A binder for this site on a DUF1048 domain-containing protein from Bacillota has to cover mixed chemistry. Helices and loops place aromatic rings and methionines among charged side chains, small hydroxyl groups and backbone atoms. Burying the greasy parts is generally favorable, but any polar group buried with them needs a partner to replace the water it loses.

Target sequence: MNFWEKITGSDMTKEMKTFESRAKKLPADYQTAWKQINANLWPHSDFTGRNLMPILDGVLGLLEETAADGQRVQEVLGDDIKGFCSALAGEEGAKVLSRQVARAAQQ

Starting antibody Fv: VH: EVQLVESGGGLVQPGGSLRLSCAASGFTVSDYAMTWVRQAPGKGLEWIGYIEGGGGDTYYASWAKSRSTISRDTSKNTVYLQMGSLRAEDMAVYYCARGMPGPPDYLGAWGQGTTVTVSS VL: AIRMTQSPSSFSASTGDRVTITCQASESIDTFVSWYQQKPGKAPKLLIYYDYILQSGVPSRFSGSGSGTDFTLTISSLQPEDFATYYCAQVDYSDDTNMVFGGGTKVEIK

Structure prediction before any mutation:
Amino acid sequence: MNFWEKITGSDMTKEMKTFESRAKKLPADYQTAWKQINANLWPHSDFTGRNLMPILDGVLGLLEETAADGQRVQEVLGDDIKGFCSALAGEEGAKVLSRQVARAAQQ
Amino acid sequence: EVQLVESGGGLVQPGGSLRLSCAASGFTVSDYAMTWVRQAPGKGLEWIGYIEGGGGDTYYASWAKSRSTISRDTSKNTVYLQMGSLRAEDMAVYYCARGMPGPPDYLGAWGQGTTVTVSS
Amino acid sequence: AIRMTQSPSSFSASTGDRVTITCQASESIDTFVSWYQQKPGKAPKLLIYYDYILQSGVPSRFSGSGSGTDFTLTISSLQPEDFATYYCAQVDYSDDTNMVFGGGTKVEIK
């Protein structure tokens, strides 16, 4: 059982606030995308929301890296944020994220 | 399907005690913050306390701390509220609710409540 | 522990109105606000969590916003089923953990 599988409510709140602090440092279009990702990802949470924490951390890392590279947010996320979030929440979410990291690195 | 069913309400005497149960199904109570909230007739929601997921630390509103105990029985998947030294102002509907794992940031599932009446 | 002050405490509105309910914390505590709807004789129902995220099944006419000490629930076009009492809530972890509800806002039919 890894860190995210053991996390409890106050730790989750602290981590979510840390994510929001990191997101505030992003360009405005990225901040808007971050809110859209949360609005479309959290409905896929199971009973706990623990399963979304590493996904959110990974997505935020992708946004930070690609914003630092000067890419536009649509180049990273595409036009279908709802579909992107559904794929991330699925069994192969880690592979979806790894593919996006690889594609962003080629820019 | 997540479901919470409270029981144990009824008529109590001033100075008496209440012992409420919250039977849960569709999830394991020890994985979540399990919260008790009450509502007096015509009044707003009042937090009583909760039991944290995992280690089971308990936290209480300052007014409830000296006379309340929240506990759970994982084998029965049930959370309990015991409160003593009851007064007329303790007359209320008592709800249990489930939060996120650990302390509750929001209460996503609620029982239907059980009514405690305190005779005057 | 913090106090959550809701305003207004009640008001009358008509179907189709834009309704705004405000919740103000006595101080900024680095946590999220949740919003609940309660109809007479029923348990509360979660509408919004993490300040702005709609709970599953909640219509898109509901939205949440705010930060720091000031939080807002908005109903963009009031429907007959929205006449209810609304509560905000926040968890204060600073000393003893304590969940705090606002006093409630009753939305009545005009």

Binder residues are marked HC for the heavy chain and LC for the light chain, and unmarked residues are the target's. Numbering is sequential along each chain. Every structure and binding outcome here is a computational prediction, with no measurement behind it. Each step is compared with the parent sequence, meaning the best design up to that point.

## Step 1: HC 32, LC 52 and LC 93

Serine goes in place of HC Tyr32, which lies against Phe47 and hydrogen-bonds to its backbone. Threonine replaces LC Tyr52, which touches Lys35 and Asn38, and glutamine replaces LC Tyr93, beside Ser10 and Thr13. The predicted effect is negative, and the parent sequence stays. No reliable pose emerges, so the new contacts are unknown, but shedding so much aromatic surface is a plausible cost.

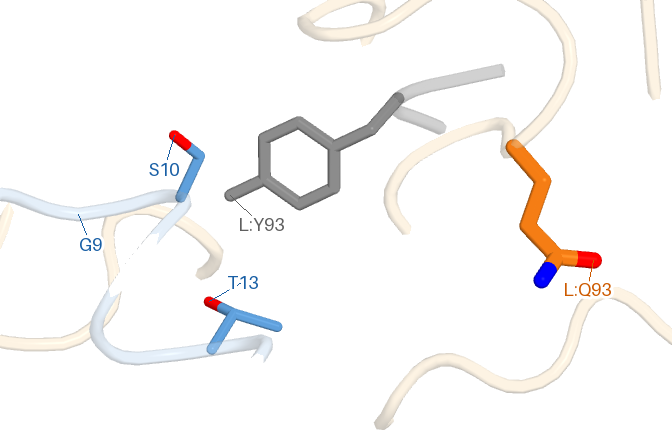
Glutamine in place of LC Tyr93, overlaid on the parent pose near Gly9, Ser10 and Thr13, with the old side chain gray, the new one orange and the target blue. In every panel, a dashed line is a polar contact in that particular model; the description keeps to bonds found in a majority of the models.

## Step 2: LC 32 and LC 93

LC Phe32, resting on Thr13, Met16, Lys17 and Glu20, becomes tyrosine, and histidine takes the place of LC Tyr93 by Ser10 and Thr13. The variant is predicted to bind worse and is dropped. Its placement is uncertain. The added hydroxyl may lack room, or the smaller histidine may cover the helix less well.

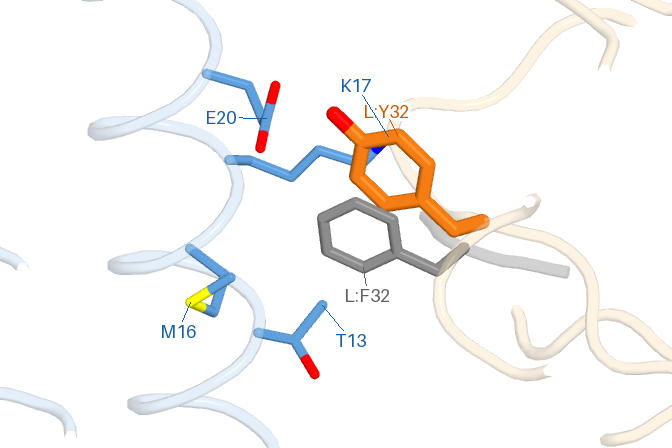
Tyrosine in place of LC Phe32, overlaid on the parent pose with Thr13, Met16, Lys17 and Glu20.

## Step 3: HC 101 and LC 32

This step puts glutamine in place of HC Pro101, which contacts Thr48 and Arg50, and valine in place of LC Phe32 on the Thr13 to Glu20 stretch. The predicted effect is negative, so neither is kept. The complex is poorly defined. Valine is probably too short to span the helical turns that phenylalanine covers, and the pairing leaves glutamine's own effect unknown.

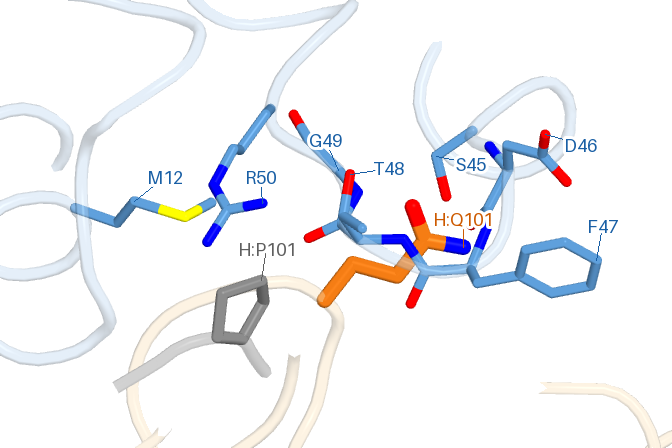
Glutamine in place of HC Pro101, overlaid on the parent pose near Met12 and the Ser45 to Arg50 stretch.

## Step 4: HC 26, HC 101 and LC 53

Asparagine replaces HC Gly26, which has no stable target contact. Isoleucine replaces HC Pro101 by Thr48 and Arg50, and histidine replaces LC Ile53, which lies on Asn38 and Trp42. This combination is predicted to bind worse and is discarded. Without a dependable pose the cause is open, though a polar ring may suit Trp42 less than an aliphatic group does.

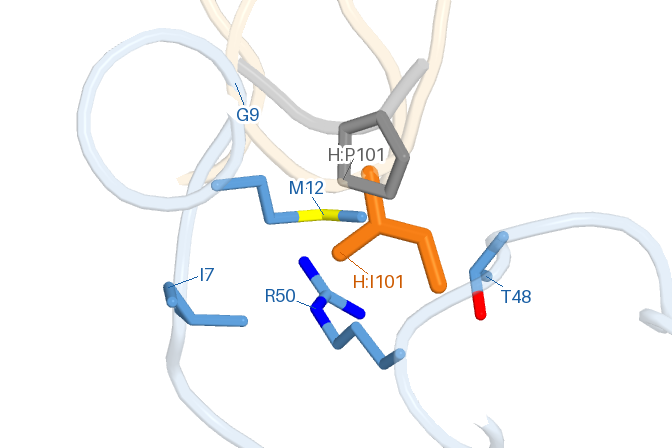
Isoleucine in place of HC Pro101, overlaid on the parent pose with Ile7, Gly9, Met12, Thr48 and Arg50.

## Step 5: HC 98 and LC 53

HC Arg98, which only grazes Phe47, becomes histidine, while glycine goes in place of LC Ile53 against Asn38 and Trp42. The parent sequence is retained, as the predicted effect is negative. The variant has no clear binding position. Glycine removes the side chain entirely, probably leaving part of Trp42 uncovered.

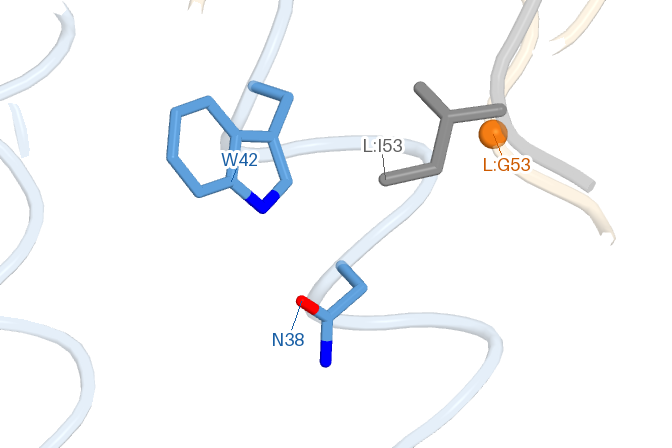
Glycine in place of LC Ile53, with Asn38 and Trp42.

## Step 6: HC 102 and LC 52

Aspartate goes in place of HC Gly102, which brushes Thr8 and Gly9, and valine in place of LC Tyr52 by Lys35 and Asn38. Binding is predicted to be worse, and both are set aside. The pose is unresolved. Glycine may permit a close backbone approach that aspartate obstructs, and valine lacks tyrosine's reach.

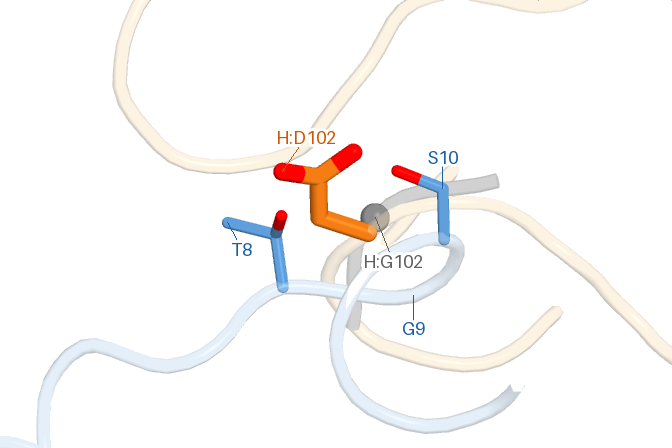
Aspartate in place of HC Gly102, overlaid on the parent pose near Thr8, Gly9 and Ser10.

## Step 7: LC 32 and LC 49

Tyrosine again replaces LC Phe32 along Thr13, Met16, Lys17 and Glu20, now with methionine in place of LC Tyr49, a framework residue against Trp42. The predicted effect is negative, leaving the parent sequence unchanged. No trustworthy pose is found. The substitution shared with step 2 casts suspicion on the hydroxyl, but losing a ring beside Trp42 could matter as much.

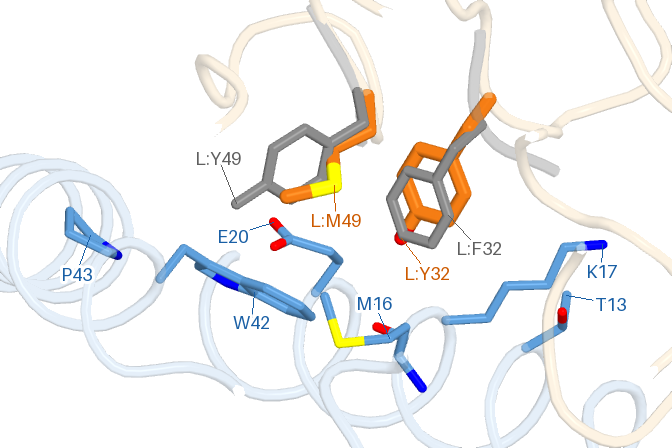
Tyrosine in place of LC Phe32 and methionine in place of LC Tyr49, with Thr13, Met16, Lys17, Glu20, Trp42 and Pro43.

## Step 8: LC 30 and LC 52

Lysine goes in place of LC Asp30, which touches Lys17, and histidine in place of LC Tyr52 by Lys35 and Asn38. The predicted effect is roughly neutral, and the parent sequence stays. The antibody adopts a different pose, in which LC Lys30 lies against Lys24 and hydrogen-bonds to Gln31, while LC His52 finds no lasting partner. Reversing the charge near Lys17 may encourage the move, so this result says little about what the original pose tolerates.

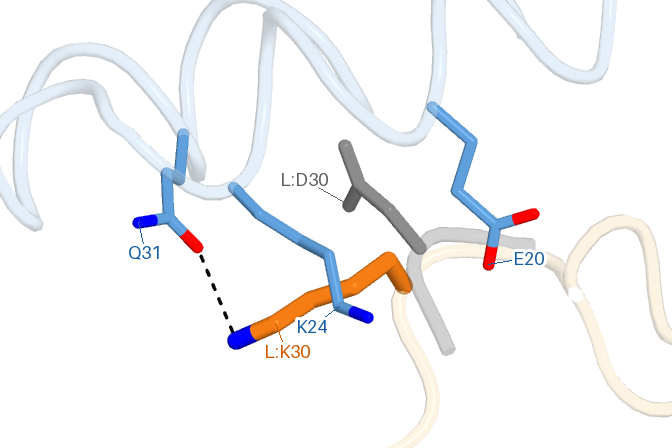
Lysine in place of LC Asp30, with the parent overlaid on the variant's pose near Glu20, Lys24 and Gln31.

## Step 9: HC 102 and LC 32

Methionine replaces HC Gly102 at its light contact with Thr8 and Gly9, and valine replaces LC Phe32 on the Thr13 to Glu20 stretch. The pair is predicted to bind worse and is not carried forward. Its geometry is uncertain. As in step 6, a side chain at HC 102 may crowd the target, and valine again gives up a broad ring.

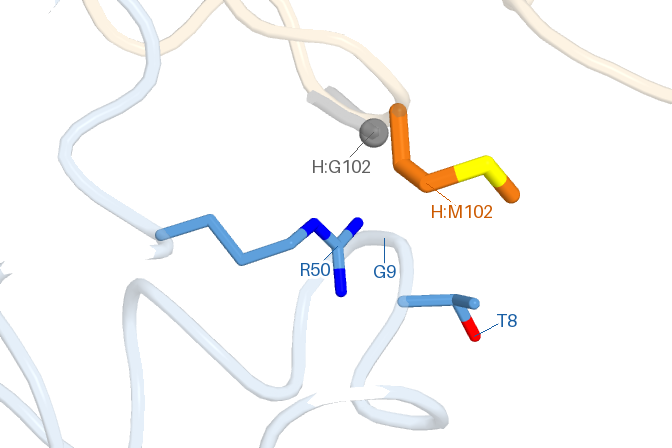
Methionine in place of HC Gly102, with Thr8, Gly9 and Arg50.

## Step 10: HC 32 and LC 53

HC Tyr32, which touches both the ring and backbone of Phe47, becomes valine, and lysine goes in place of LC Ile53 on Asn38 and Trp42. The predicted effect is negative, and the variant is dropped. It settles into no convincing pose. Valine may fall short of Phe47, while lysine brings a charge to a contact that isoleucine keeps nonpolar.

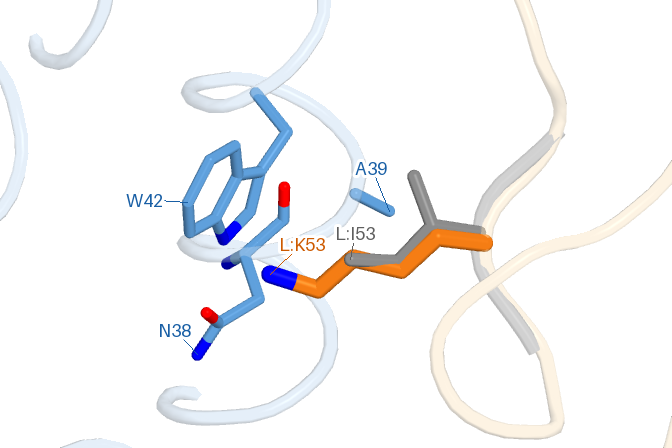
Lysine in place of LC Ile53, overlaid on the parent pose with Asn38, Ala39 and Trp42.

## Step 11: HC 103 and LC 52

Alanine replaces HC Pro103, which sits on Gly9, and lysine replaces LC Tyr52 beside Lys35 and Asn38. The result is predicted to bind far worse, so the parent sequence stands. No reliable complex is available to explain the drop. Removing proline could loosen the third HC loop, and the new lysine could repel Lys35.

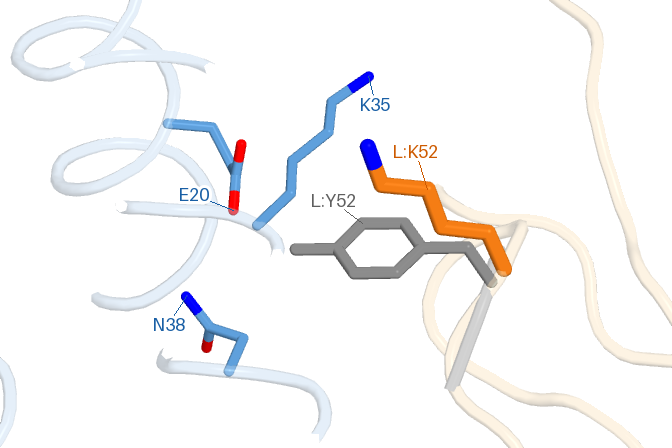
Lysine in place of LC Tyr52, overlaid on the parent pose near Glu20, Lys35 and Asn38.

## Step 12: HC 32 and HC 101

Leucine goes in place of HC Tyr32, the partner of the Phe47 ring and backbone, and glutamine in place of HC Pro101 by Thr48 and Arg50. The predicted effect is strongly positive, and this variant becomes the parent sequence.

HC Leu32 stays against Phe47 but gives up the hydrogen bond. HC Gln101 hydrogen-bonds to Arg50, and LC Tyr93 gains a hydrogen bond to Thr13. Leucine probably preserves nonpolar contact that the shorter serine and valine cannot, while glutamine offers polar groups that proline lacks. Neither earns the credit alone, though the result suggests that the LC valine contributes to the loss in step 3.

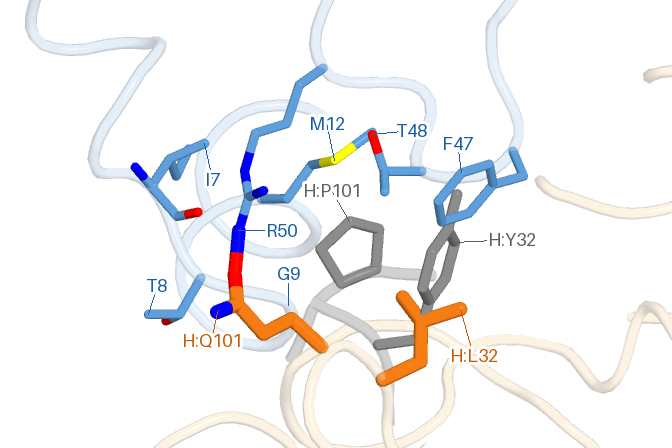
Glutamine in place of HC Pro101 and leucine in place of HC Tyr32, near Met12, Phe47, Thr48 and Arg50.

## Step 13: HC 33 and HC 52

Leucine replaces HC Ala33 and arginine replaces HC Glu52, neither of which holds a stable target contact. The variant is predicted to bind better and takes over as the parent sequence.

HC Leu33 still has no steady partner, and HC Arg52 only skims Ser10. The pose shifts, bringing HC Pro103 onto Trp42 and HC Pro104 onto Gly9 and Met12. HC Leu32 leaves Phe47, HC Met100 leaves Met12, and HC Gln101 loses its bond to Arg50. The new side chains' contacts do not explain the gain, which may come from reseating the third HC loop.

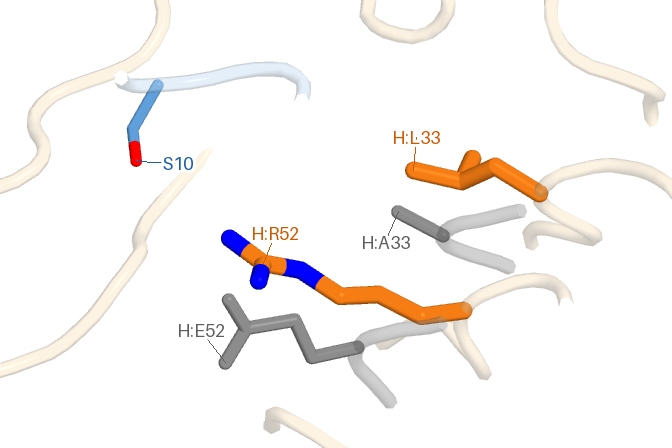
Arginine in place of HC Glu52 and leucine in place of HC Ala33, with Ser10.

## Step 14: HC 54, HC 55 and LC 56

Aspartates go in place of HC Gly54 and HC Gly55, both without steady contacts, and arginine in place of LC Ser56, which just reaches Pro43. The predicted effect is positive, and all three substitutions enter the parent sequence.

LC Arg56 lies along Pro43 and hydrogen-bonds to its backbone and to Ser45. HC Asp54 meets Phe3, while HC Asp55 has no stable partner. As the pose shifts, HC Tyr59 reaches Trp4, and HC Gln101 touches Phe47 and bonds to the Ser45 backbone. HC Pro104 leaves Met12, and LC Ile53 loses a contact with Pro43. Arginine's length and hydrogen-bond donors plausibly suit this loop's oxygens, although its share of the gain is not isolated.

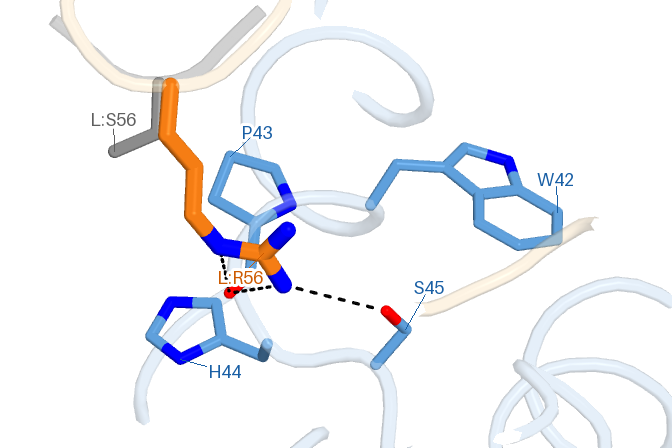
Arginine in place of LC Ser56, with Trp42, Pro43, His44 and Ser45.

## Step 15: HC 52 and LC 49

Glutamine replaces HC Arg52, which by now lies against Phe3 and Trp4, and serine replaces LC Tyr49 on Trp42. The predicted effect is strongly negative, and neither substitution is kept. The pose becomes unreliable. Both changes probably strip cover from target rings, since glutamine lacks arginine's broad cationic group and serine is much smaller than tyrosine.

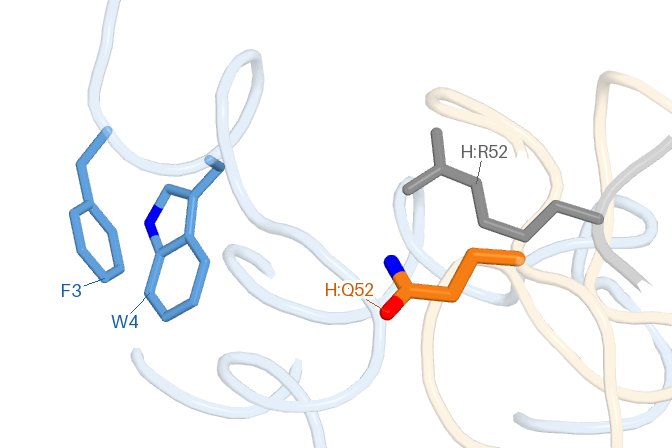
Glutamine in place of HC Arg52, with Phe3 and Trp4.

## Step 16: LC 30 and LC 32

Leucines go in place of LC Asp30, next to Lys17, and LC Phe32, on Thr13, Met16, Lys17 and Glu20. This variant is predicted to bind far worse and is discarded. In a different pose, LC Leu30 touches Ala23, Lys24, Gln31 and Trp34, while LC Leu32 meets Lys35, Asn38 and Ala39. Losing both the ring and the negative charge near Lys17 may release the first LC loop from its helix, and the new contacts apparently do not compensate.

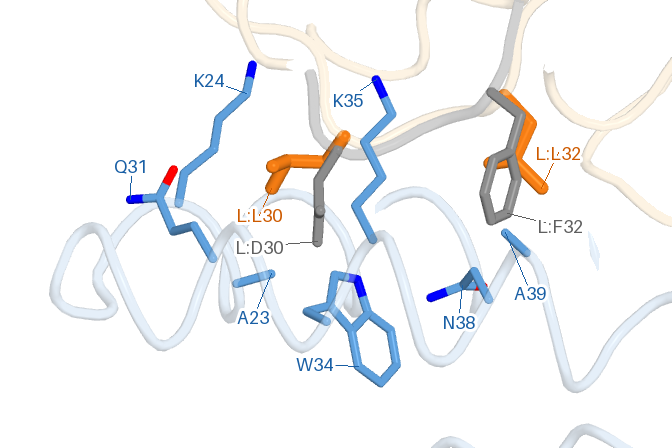
Leucines in place of LC Phe32 and LC Asp30, with the parent overlaid on the variant's pose near Lys24, Gln31, Trp34, Lys35 and Asn38.

## The resulting design

The best design comes from step 14 and carries the substitutions of steps 12, 13 and 14. It is predicted to bind far better than the start, with a confidently modelled interface.

Final sequence: VH: EVQLVESGGGLVQPGGSLRLSCAASGFTVSDLLMTWVRQAPGKGLEWIGYIRGDDGDTYYASWAKSRSTISRDTSKNTVYLQMGSLRAEDMAVYYCARGMQGPPDYLGAWGQGTTVTVSS VL: AIRMTQSPSSFSASTGDRVTITCQASESIDTFVSWYQQKPGKAPKLLIYYDYILQRGVPSRFSGSGSGTDFTLTISSLQPEDFATYYCAQVDYSDDTNMVFGGGTKVEIK

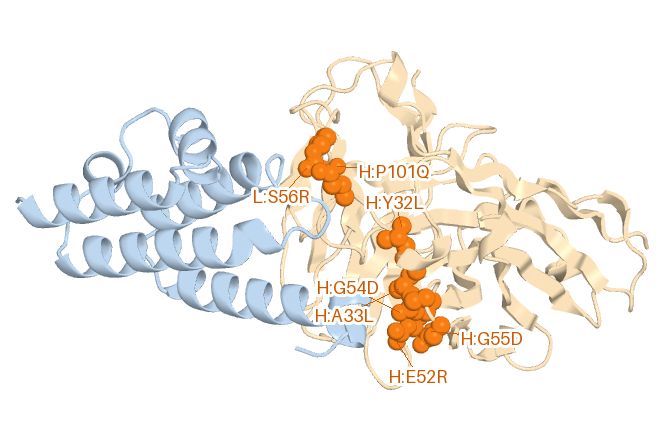
The whole final complex, with the target pale blue, the binder pale orange and side chains that differ from the start as orange spheres.

The predictions favor keeping the LC's aromatic and nonpolar core. LC Phe32 covers the helix from Thr13 to Glu20, LC Tyr49, Tyr50 and Ile53 surround Trp42, and LC Tyr52 touches Lys35 and Asn38 while hydrogen-bonding to Glu20. LC Asp30 sits by Lys17, and Thr13 takes hydrogen bonds from LC Tyr93 and HC Asp105.

The target loop from Pro43 to Phe47 appears to suit long polar side chains, namely LC Arg56 and HC Gln101, with HC Leu32 back against the Phe47 ring. HC Gly102 bonds backbone to backbone with Phe47, and HC Pro103 and Pro104 fit against Trp42 and Gly9. Near the target's N-terminus, HC Leu33 meets Ile7, while HC Arg52, Asp54 and Tyr59 cover Phe3 and Trp4.

Because substitutions always come in groups, the warnings for single positions remain inferences. The predictions argue against shrinking the residues around Trp42, replacing LC Phe32 even with tyrosine, adding a side chain at HC 102, putting lysine near Lys35, or shortening HC Arg52. They favor preserving these contacts while extending the interface toward the target's loop backbone and N-terminal rings.